The starting design is a 68-residue minibinder of three helices, modelled against the strands and loops of a single-stranded DNA-binding protein from Bacteroidaceae. The structures and effects described here come from prediction, not measurement, and real binding may differ.

Target: MKRVNNFEITGNCVADARLHSFSTGKQKATFSVAVNYIYETTQEGEKKSVAEFFNVETWDKNVFDLIKKGAPLVVKGFRKGNLVNDKPYYYIVATSVEAFVPDPKEK

Starting design: GERFSPAEAERAFAQAERRLEEARRSLRMSAQDRRTLDRKFAAAERDRGSPMNYMELFHYIDDLRELQ

A model of the two together, with the target as the first chain:
Amino acid sequence: MKRVNNFEITGNCVADARLHSFSTGKQKATFSVAVNYIYETTQEGEKKSVAEFFNVETWDKNVFDLIKKGAPLVVKGFRKGNLVNDKPYYYIVATSVEAFVPDPKEK
Amino acid sequence: GERFSPAEAERAFAQAERRLEEARRSLRMSAQDRRTLDRKFAAAERDRGSPMNYMELFHYIDDLRELQ
Repeated sequence: MKRVNNFEITGNCVADARLHSFSTGKQKATFSVAVNYIYETTQEGEKKSVAEFFNVETWDKNVFDLIKKGAPLVVKGFRKGNLVNDKPYYYIVATSVEAFVPDPKEK
Repeated sequence: GERFSPAEAERAFAQAERRLEEARRSLRMSAQDRRTLDRKFAAAERDRGSPMNYMELFHYIDDLRELQ
């Protein structure tokens, strides 16, 4: 039976990606994605929101140029983590990173 | 962002010391790899209450192991 670990988010890149080079010649980019959630709209029409932040890495050099501060991104991949004091700390290993193209008309 | 309590930070730092020693014993590392590893350990030592520094250190160790 195949185990499932799939993760997909859409959000905005917090800062330009950090690039990491290894002695093997491989490179990865690390970055954070902010996903905003509107939890309230007031009587005056004010939208109140909160952000969730996700740490992401990609080993695909082809997408490095997309990962700029403010960029709207769709990230698909799987979640990994490390235990520190038996507490898990997570990141997403991206299998794809794409520019998010918003709907032409937003309600 | 949740910070470790003083007791948690003590345990996390001890874990980091063990992971660092194990990595040095078991992994092939270039001089560049060793400098990066030492820098990440120093960051954890400077701010023992920050889980992010430990996560980055352990993540880097795992990357080195994967790339063997």

Helix 3 provides most of the interface, lying across the target's Phe22, Val84, Tyr89 and Tyr91, with its Glu56 and Asp63 forming salt bridges to target Arg18 and Lys28. Helix 1 hydrogen-bonds to the target's turn around Asn85, and helix 2 reaches target Ser23.

## Design 1: position 64

Swap in Ile for Leu64 and the binder ends up a stronger predicted binder. On helix 3, leucine only grazes target Phe22, whereas isoleucine rests against it, its earlier branch perhaps meeting the ring better. Binder Ser30 also gains a hydrogen bond to target Ser23. This becomes the current lead.

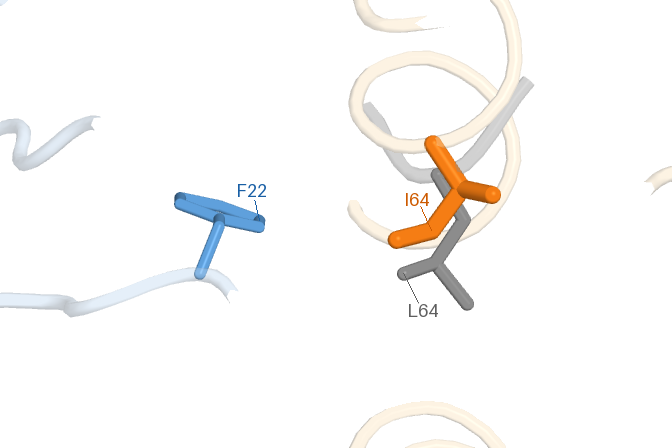
Leu64 to Ile beside target Phe22, with the old side chain gray, the new one orange and target residues blue. In every panel, a dashed line is a polar contact in that particular model; only those that persist from model to model count as bonds in the text.

## Design 2: positions 4, 15, 20 and 61

With Phe4 to Leu, Gln15 to Glu, Leu20 to Ile and Ile61 to Thr, predicted affinity drops sharply, and no reliable binding mode emerges. Only Phe4 and Gln15 have steady contacts to lose: packing with target Val84, and hydrogen bonds to the backbone of target Leu83 and Asn85.

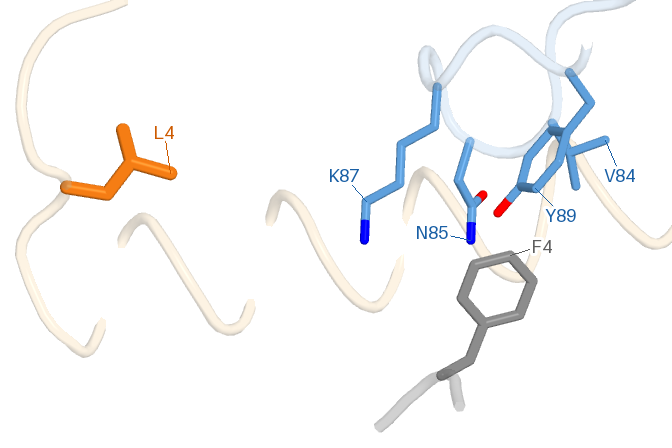
Phe4 to Leu, overlaid on the earlier pose, near target Val84 and Tyr89.

## Design 3: position 30

If Ser30 is changed to Ala, binding is likely to be much poorer. Alanine lacks the hydroxyl that links this binder loop to target Ser23, and the placement becomes uncertain. That bond may matter in this particular lead, although the starting design docks without it.

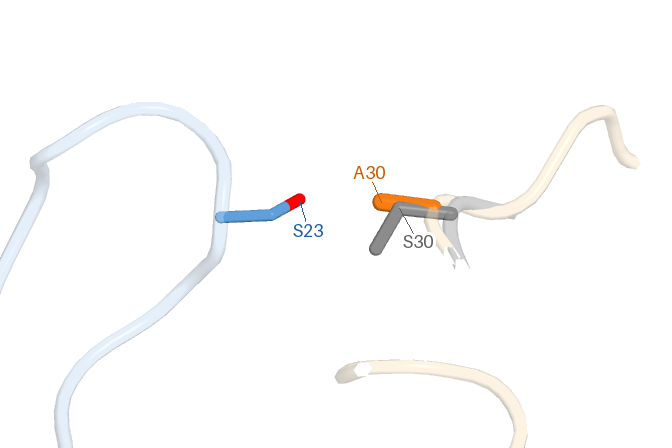
Ser30 to Ala, overlaid on the earlier pose, beside target Ser23.

## Design 4: position 63

As for Asp63 to Glu, the binder is expected to bind far worse, with no dependable pose. The aspartate nestles against target Phe22 and Trp59 and pairs with Lys28, close to the like-charged Glu57. Glutamate keeps the charge but is longer, suggesting that reach matters in this crowded spot.

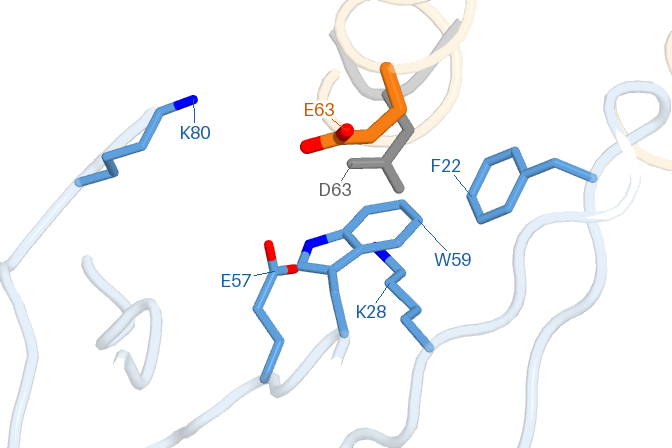
Asp63 to Glu among target Phe22, Lys28, Glu57, Trp59 and Lys80.

## Design 5: positions 12, 54, 58 and 63

Introduce Ala12 to Tyr, Tyr54 to Val, Phe58 to Leu and Asp63 to Ala, and the result is a much weaker predicted binder that cannot be placed reliably. The mutations add bulk beside target Asn85, remove rings covering target Val84 and delete the charge facing target Lys28. Any could contribute.

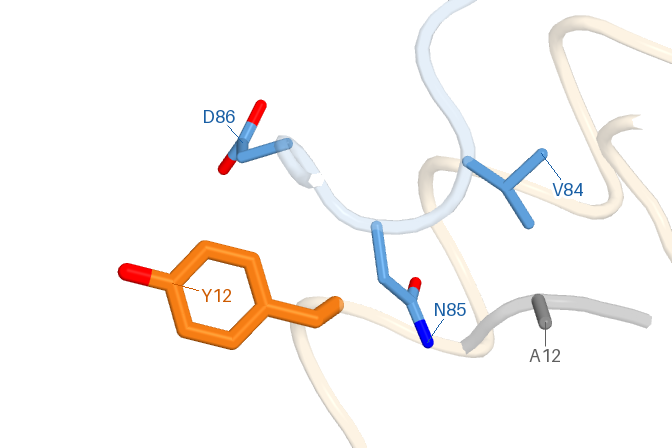
Ala12 to Tyr, overlaid on the earlier pose, near target Val84, Asn85 and Asp86.

## Design 6: positions 59 and 66

Predicted affinity for the His59 to Phe, Glu66 to Tyr variant goes up. Histidine hydrogen-bonds to target Lys28 and Glu57 and touches Tyr91; phenylalanine instead settles across the target strands carrying Lys80 to Asn82 and Tyr89 to Tyr91. Binder position 66 trades a salt bridge with target Lys80 for contact with target Trp59.

Binder Arg19 also gains a hydrogen bond to target Asn82, and binder Met55 now meets target Asn55 and Tyr91. Broader packing plausibly outweighs the lost polar bonds, and both mutations enter the current lead.

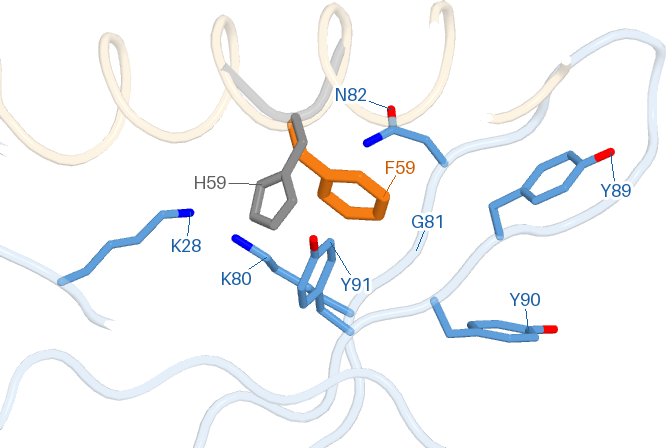
His59 to Phe with target Lys28, Lys80 to Asn82 and Tyr89 to Tyr91.

## Design 7: positions 8, 30, 40 and 41

If Glu8 to Tyr, Ser30 to Ala, Lys40 to His and Phe41 to Tyr are made together, binding is likely to be better. Tyr8 gives up a salt bridge with target Lys87 but lies against Asn85 and Lys87, keeps the backbone bond to Asn85, and adds hydrogen bonds to the target's Asp86 and the turn's backbone. His40 removes a positive charge near target Arg18, while position 41 has no steady contact either way.

Ala30, costly alone, is accommodated here, perhaps because of the new contacts, which include binder Phe4 with target Tyr89 and binder Asp33 packing against target Ser23. Credit cannot be divided, and all four mutations join the current lead.

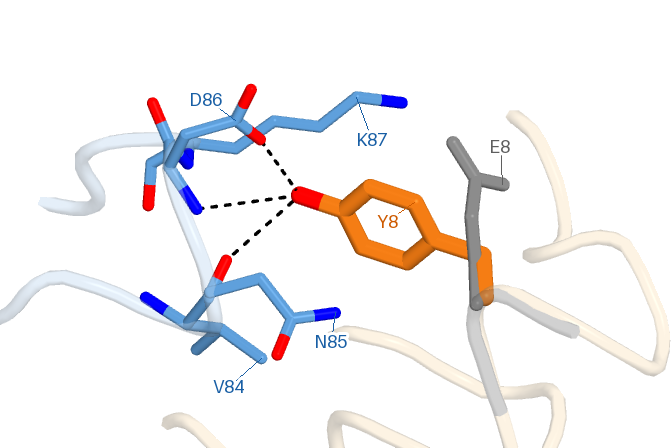
Glu8 to Tyr beside target Val84 to Lys87.

## Design 8: position 15

As for Gln15 to Trp, modelled binding is far worse and the pose is unresolved. Glutamine's slim amide can both donate and accept hydrogen bonds, suiting the backbone of target Leu83 and Asn85. A bulky indole probably cannot reproduce that arrangement.

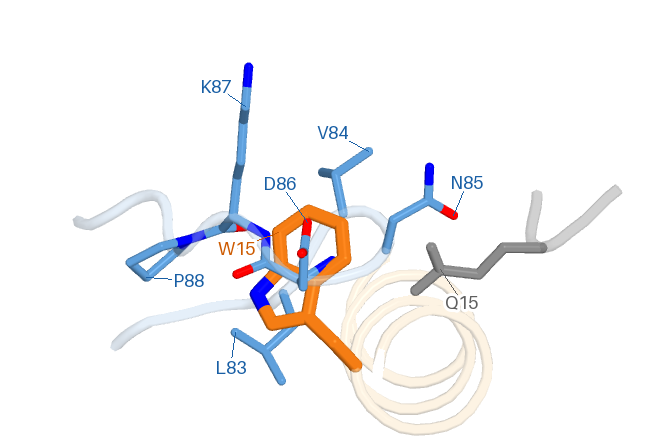
Gln15 to Trp, overlaid on the earlier pose, near target Leu83 to Pro88.

## Design 9: position 12

Swap in Asn for Ala12 and predicted binding weakens greatly, leaving no trustworthy placement. The hydrogen bond to target Asn85 uses the binder's backbone, so helix 1 presumably comes too close here to admit a larger side chain.

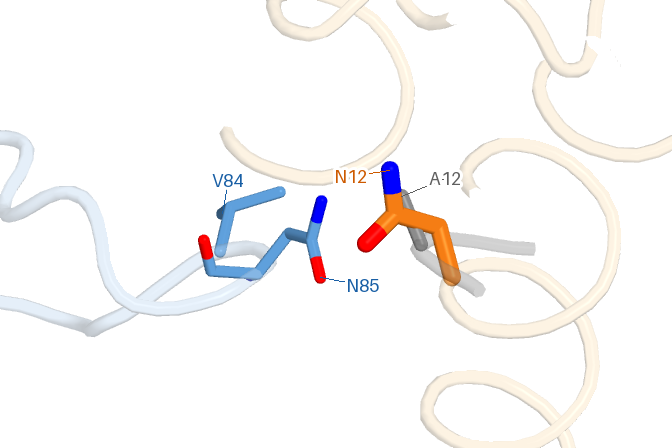
Ala12 to Asn beside target Val84 and Asn85.

## Design 10: positions 54, 58, 59 and 60

With Tyr54 to Phe, Phe58 to Tyr, Phe59 to Ala and Tyr60 to Trp, predicted affinity falls steeply and docking is uncertain. Losing the Phe59 ring is a plausible cause, but the rings against target Val84, Asn82 and Phe22 change too.

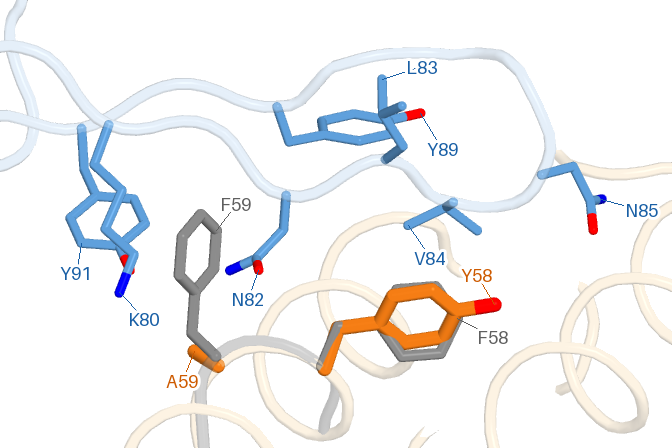
Phe59 to Ala and Phe58 to Tyr near target Asn82, Val84, Tyr89 and Tyr91.

## Design 11: position 66

If Tyr66 is returned to Glu, binding is likely to be much poorer, with no settled pose. Tyrosine only brushes target Trp59 in the current lead, and glutamate once paired with target Lys80, so the contacts do not explain this loss.

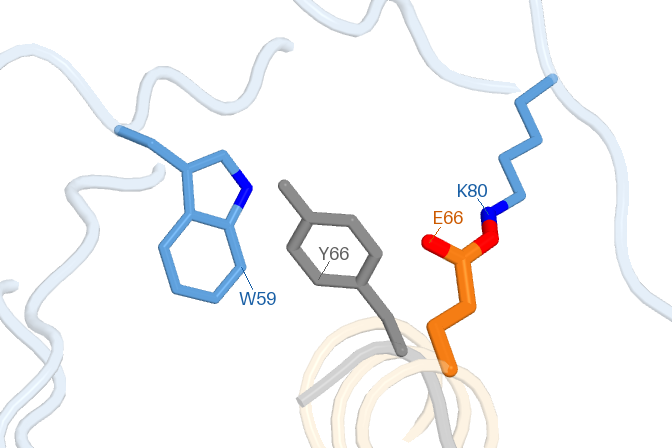
Tyr66 to Glu near target Trp59 and Lys80.

## Design 12: positions 56, 59, 62 and 67

As for Glu56 to Val, Phe59 to Met, Asp62 to Ser and Leu67 to Met, the binder is predicted to bind far worse, in a shifted pose. Val56 loses the bonds to target Arg18 and Tyr91, Met59 retains only target Tyr91, and Ser62 drops the hydrogen bond to target Asn82. Met67 adds contact with target Thr24, but binder residues 8, 19 and 33 each lose an interaction.

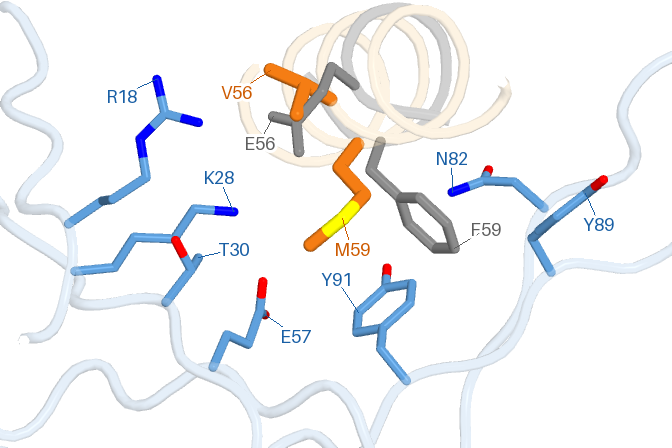
Phe59 to Met and Glu56 to Val near target Arg18, Tyr89 and Tyr91.

## Design 13: positions 19, 54, 59 and 66

Introduce Arg19 to Leu, Tyr54 to Met, Phe59 to Ile and Tyr66 to Trp, and the expected result is a far weaker binder with no clear placement. Leucine cannot keep arginine's hydrogen bond to target Asn82, and aliphatic chains may cover target Val84 and Tyr89 less well than the rings they replace.

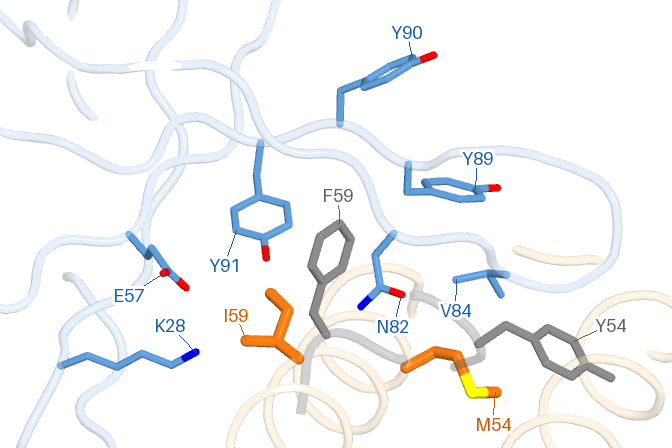
Phe59 to Ile and Tyr54 to Met near target Asn82, Val84, Tyr89 and Tyr91.

## Design 14: positions 51 and 59

Predicted affinity for the Pro51 to Ala, Phe59 to Tyr variant goes down sharply, and its pose is unreliable. The added hydroxyl may not fit against the target strands, but losing proline's contact with target Tyr89 could equally be responsible.

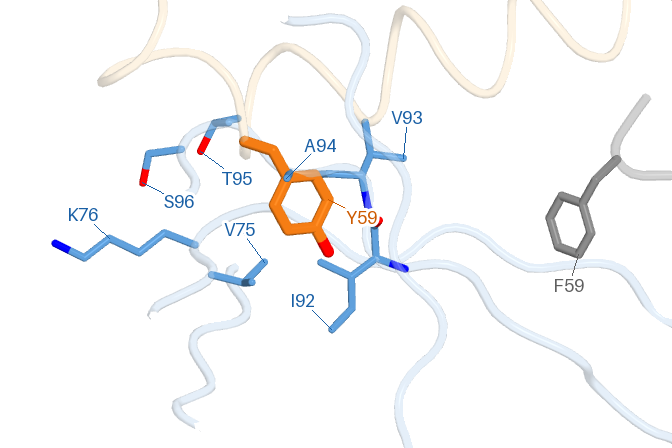
Phe59 to Tyr, overlaid on the earlier pose, with target Val75, Lys76 and Ile92 to Ser96.

## Design 15: position 33

If Asp33 becomes Leu, binding is likely to be much poorer, with no convincing binding mode. The aspartate hydrogen-bonds to both the side chain and backbone of target Ser23. Leucine is similar in shape but nonpolar, which probably unmoors helix 2.

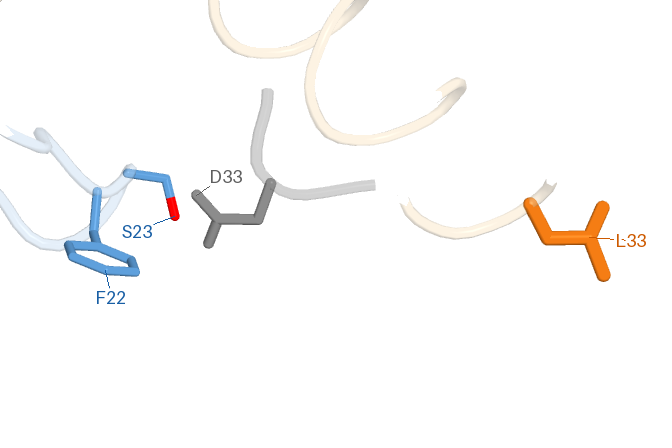
Asp33 to Leu, overlaid on the earlier pose, beside target Phe22 and Ser23.

## Design 16: position 59

As for Phe59 to Glu, the binder ends up binding far worse in the prediction. Of the ring's broad footprint only target Tyr91 remains, and the new charge sits near target Glu57, where repulsion is likely. Binder Glu2 gains a salt bridge with target Lys87, but binder residues 8, 19 and 33 lose interactions.

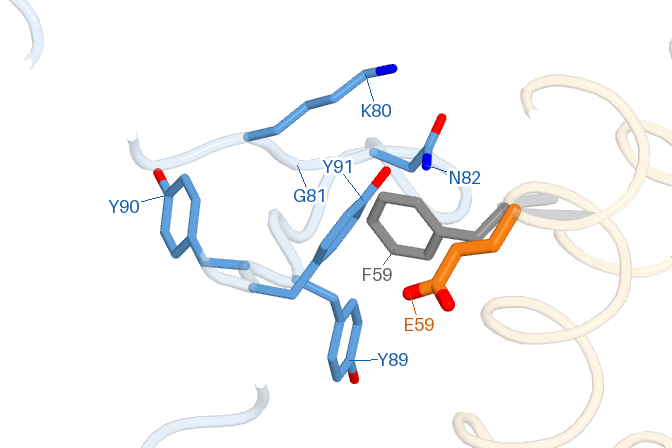
Phe59 to Glu with target Lys80 to Asn82 and Tyr89 to Tyr91.

## Design 17: positions 4 and 38

Swap in Leu for Phe4 and Glu for Asp38, and the binder ends up a weaker predicted binder. Leucine loses the ring's contact with target Val84 and Tyr89. Position 38 has no steady contact before or after, making the missing ring the likelier cause.

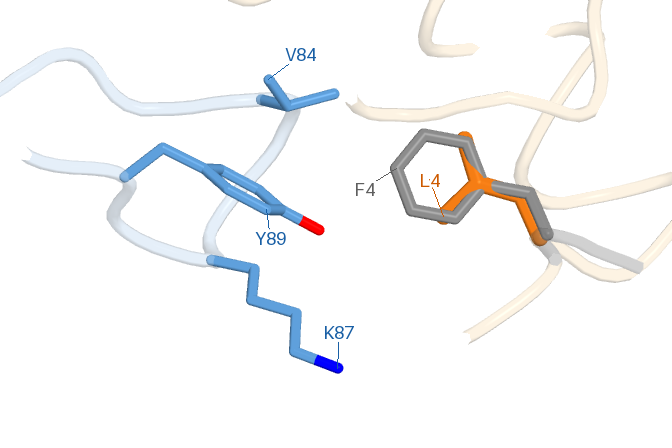
Phe4 to Leu near target Val84, Lys87 and Tyr89.

## Design 18: positions 4, 12, 15 and 62

With Phe4 to Ile, Ala12 to His, Gln15 to Met and Asp62 to Tyr, predicted affinity plunges and no firm pose remains. Three mutations alter the grip on the target's Asn85 turn, removing a ring, adding bulk and deleting an amide. The fourth replaces the carboxylate bonded to target Asn82.

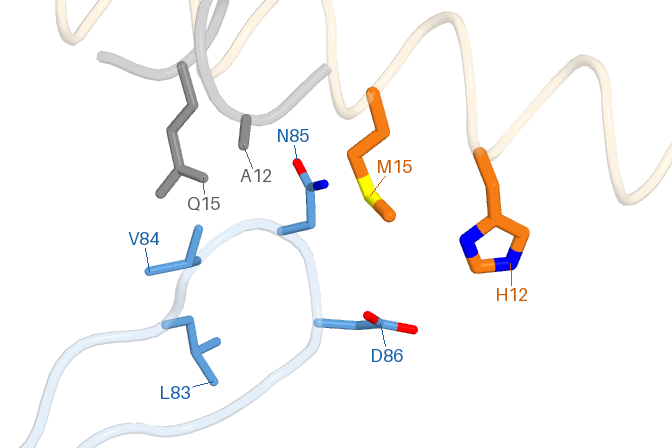
Gln15 to Met and Ala12 to His, overlaid on the earlier pose, near target Leu83 to Asp86.

## Design 19: positions 8, 32, 56 and 64

If Tyr8 to Asn, Gln32 to Asp, Glu56 to Phe and Ile64 to Ser are combined, binding is likely to be far poorer, and the placement is in doubt. Every helix is affected: the mutations replace the side chains meeting the target's Asn85 turn, Ser21 backbone, Arg18 and Phe22, respectively, so none can be singled out.

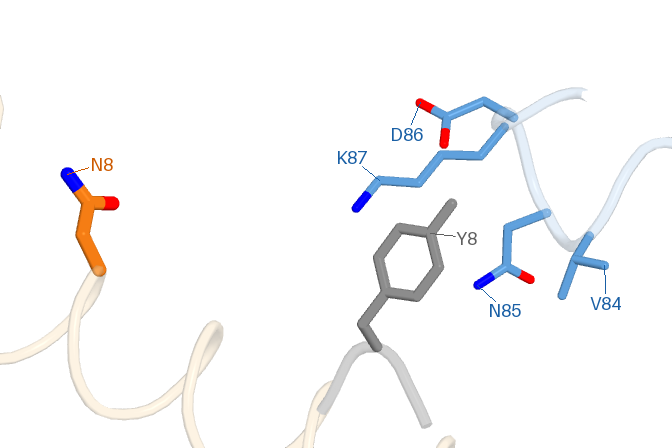
Tyr8 to Asn, overlaid on the earlier pose, near target Val84 to Lys87.

## What the target asks of a binder

Design 7 is the best overall, carrying Tyr8, Ala30, His40, Tyr41, Phe59, Ile64 and Tyr66. Its interface is confidently modelled, and its predicted binding far exceeds that of the start.

Final design: GERFSPAYAERAFAQAERRLEEARRSLRMAAQDRRTLDRHYAAAERDRGSPMNYMELFFYIDDIRYLQ

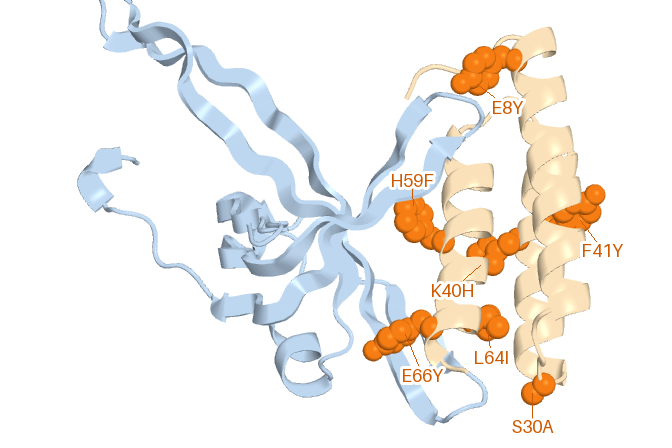
The final complex, with the target pale blue, the binder pale orange and side chains that differ from the start as orange spheres.

The predictions favor a hydrophobic face on helix 3: Phe59 across the strands at target Tyr89 and Tyr91, flanked by Pro51 and Met55, with Tyr54 and Phe58 over target Val84, and Tyr60, Ile64 and Leu67 around target Phe22. They favor the short carboxylate of Asp63 between target Lys28 and Lys80, and Tyr over Glu at binder position 66. Binder Glu56 complements target Arg18, and binder Arg19 and Asp62 bond to target Asn82, though these were never tested singly.

At the target's Asn85 turn, the preferred binder has rings at positions 4 and 8, a small Ala12 and the amide of Gln15. At target Ser23, it offers polar partners in Gln32 and Asp33. The predictions argue against bulk at binder positions 12 and 15, a nonpolar residue at 33, a longer acid at 63, and negative charge or loss of the ring at 59.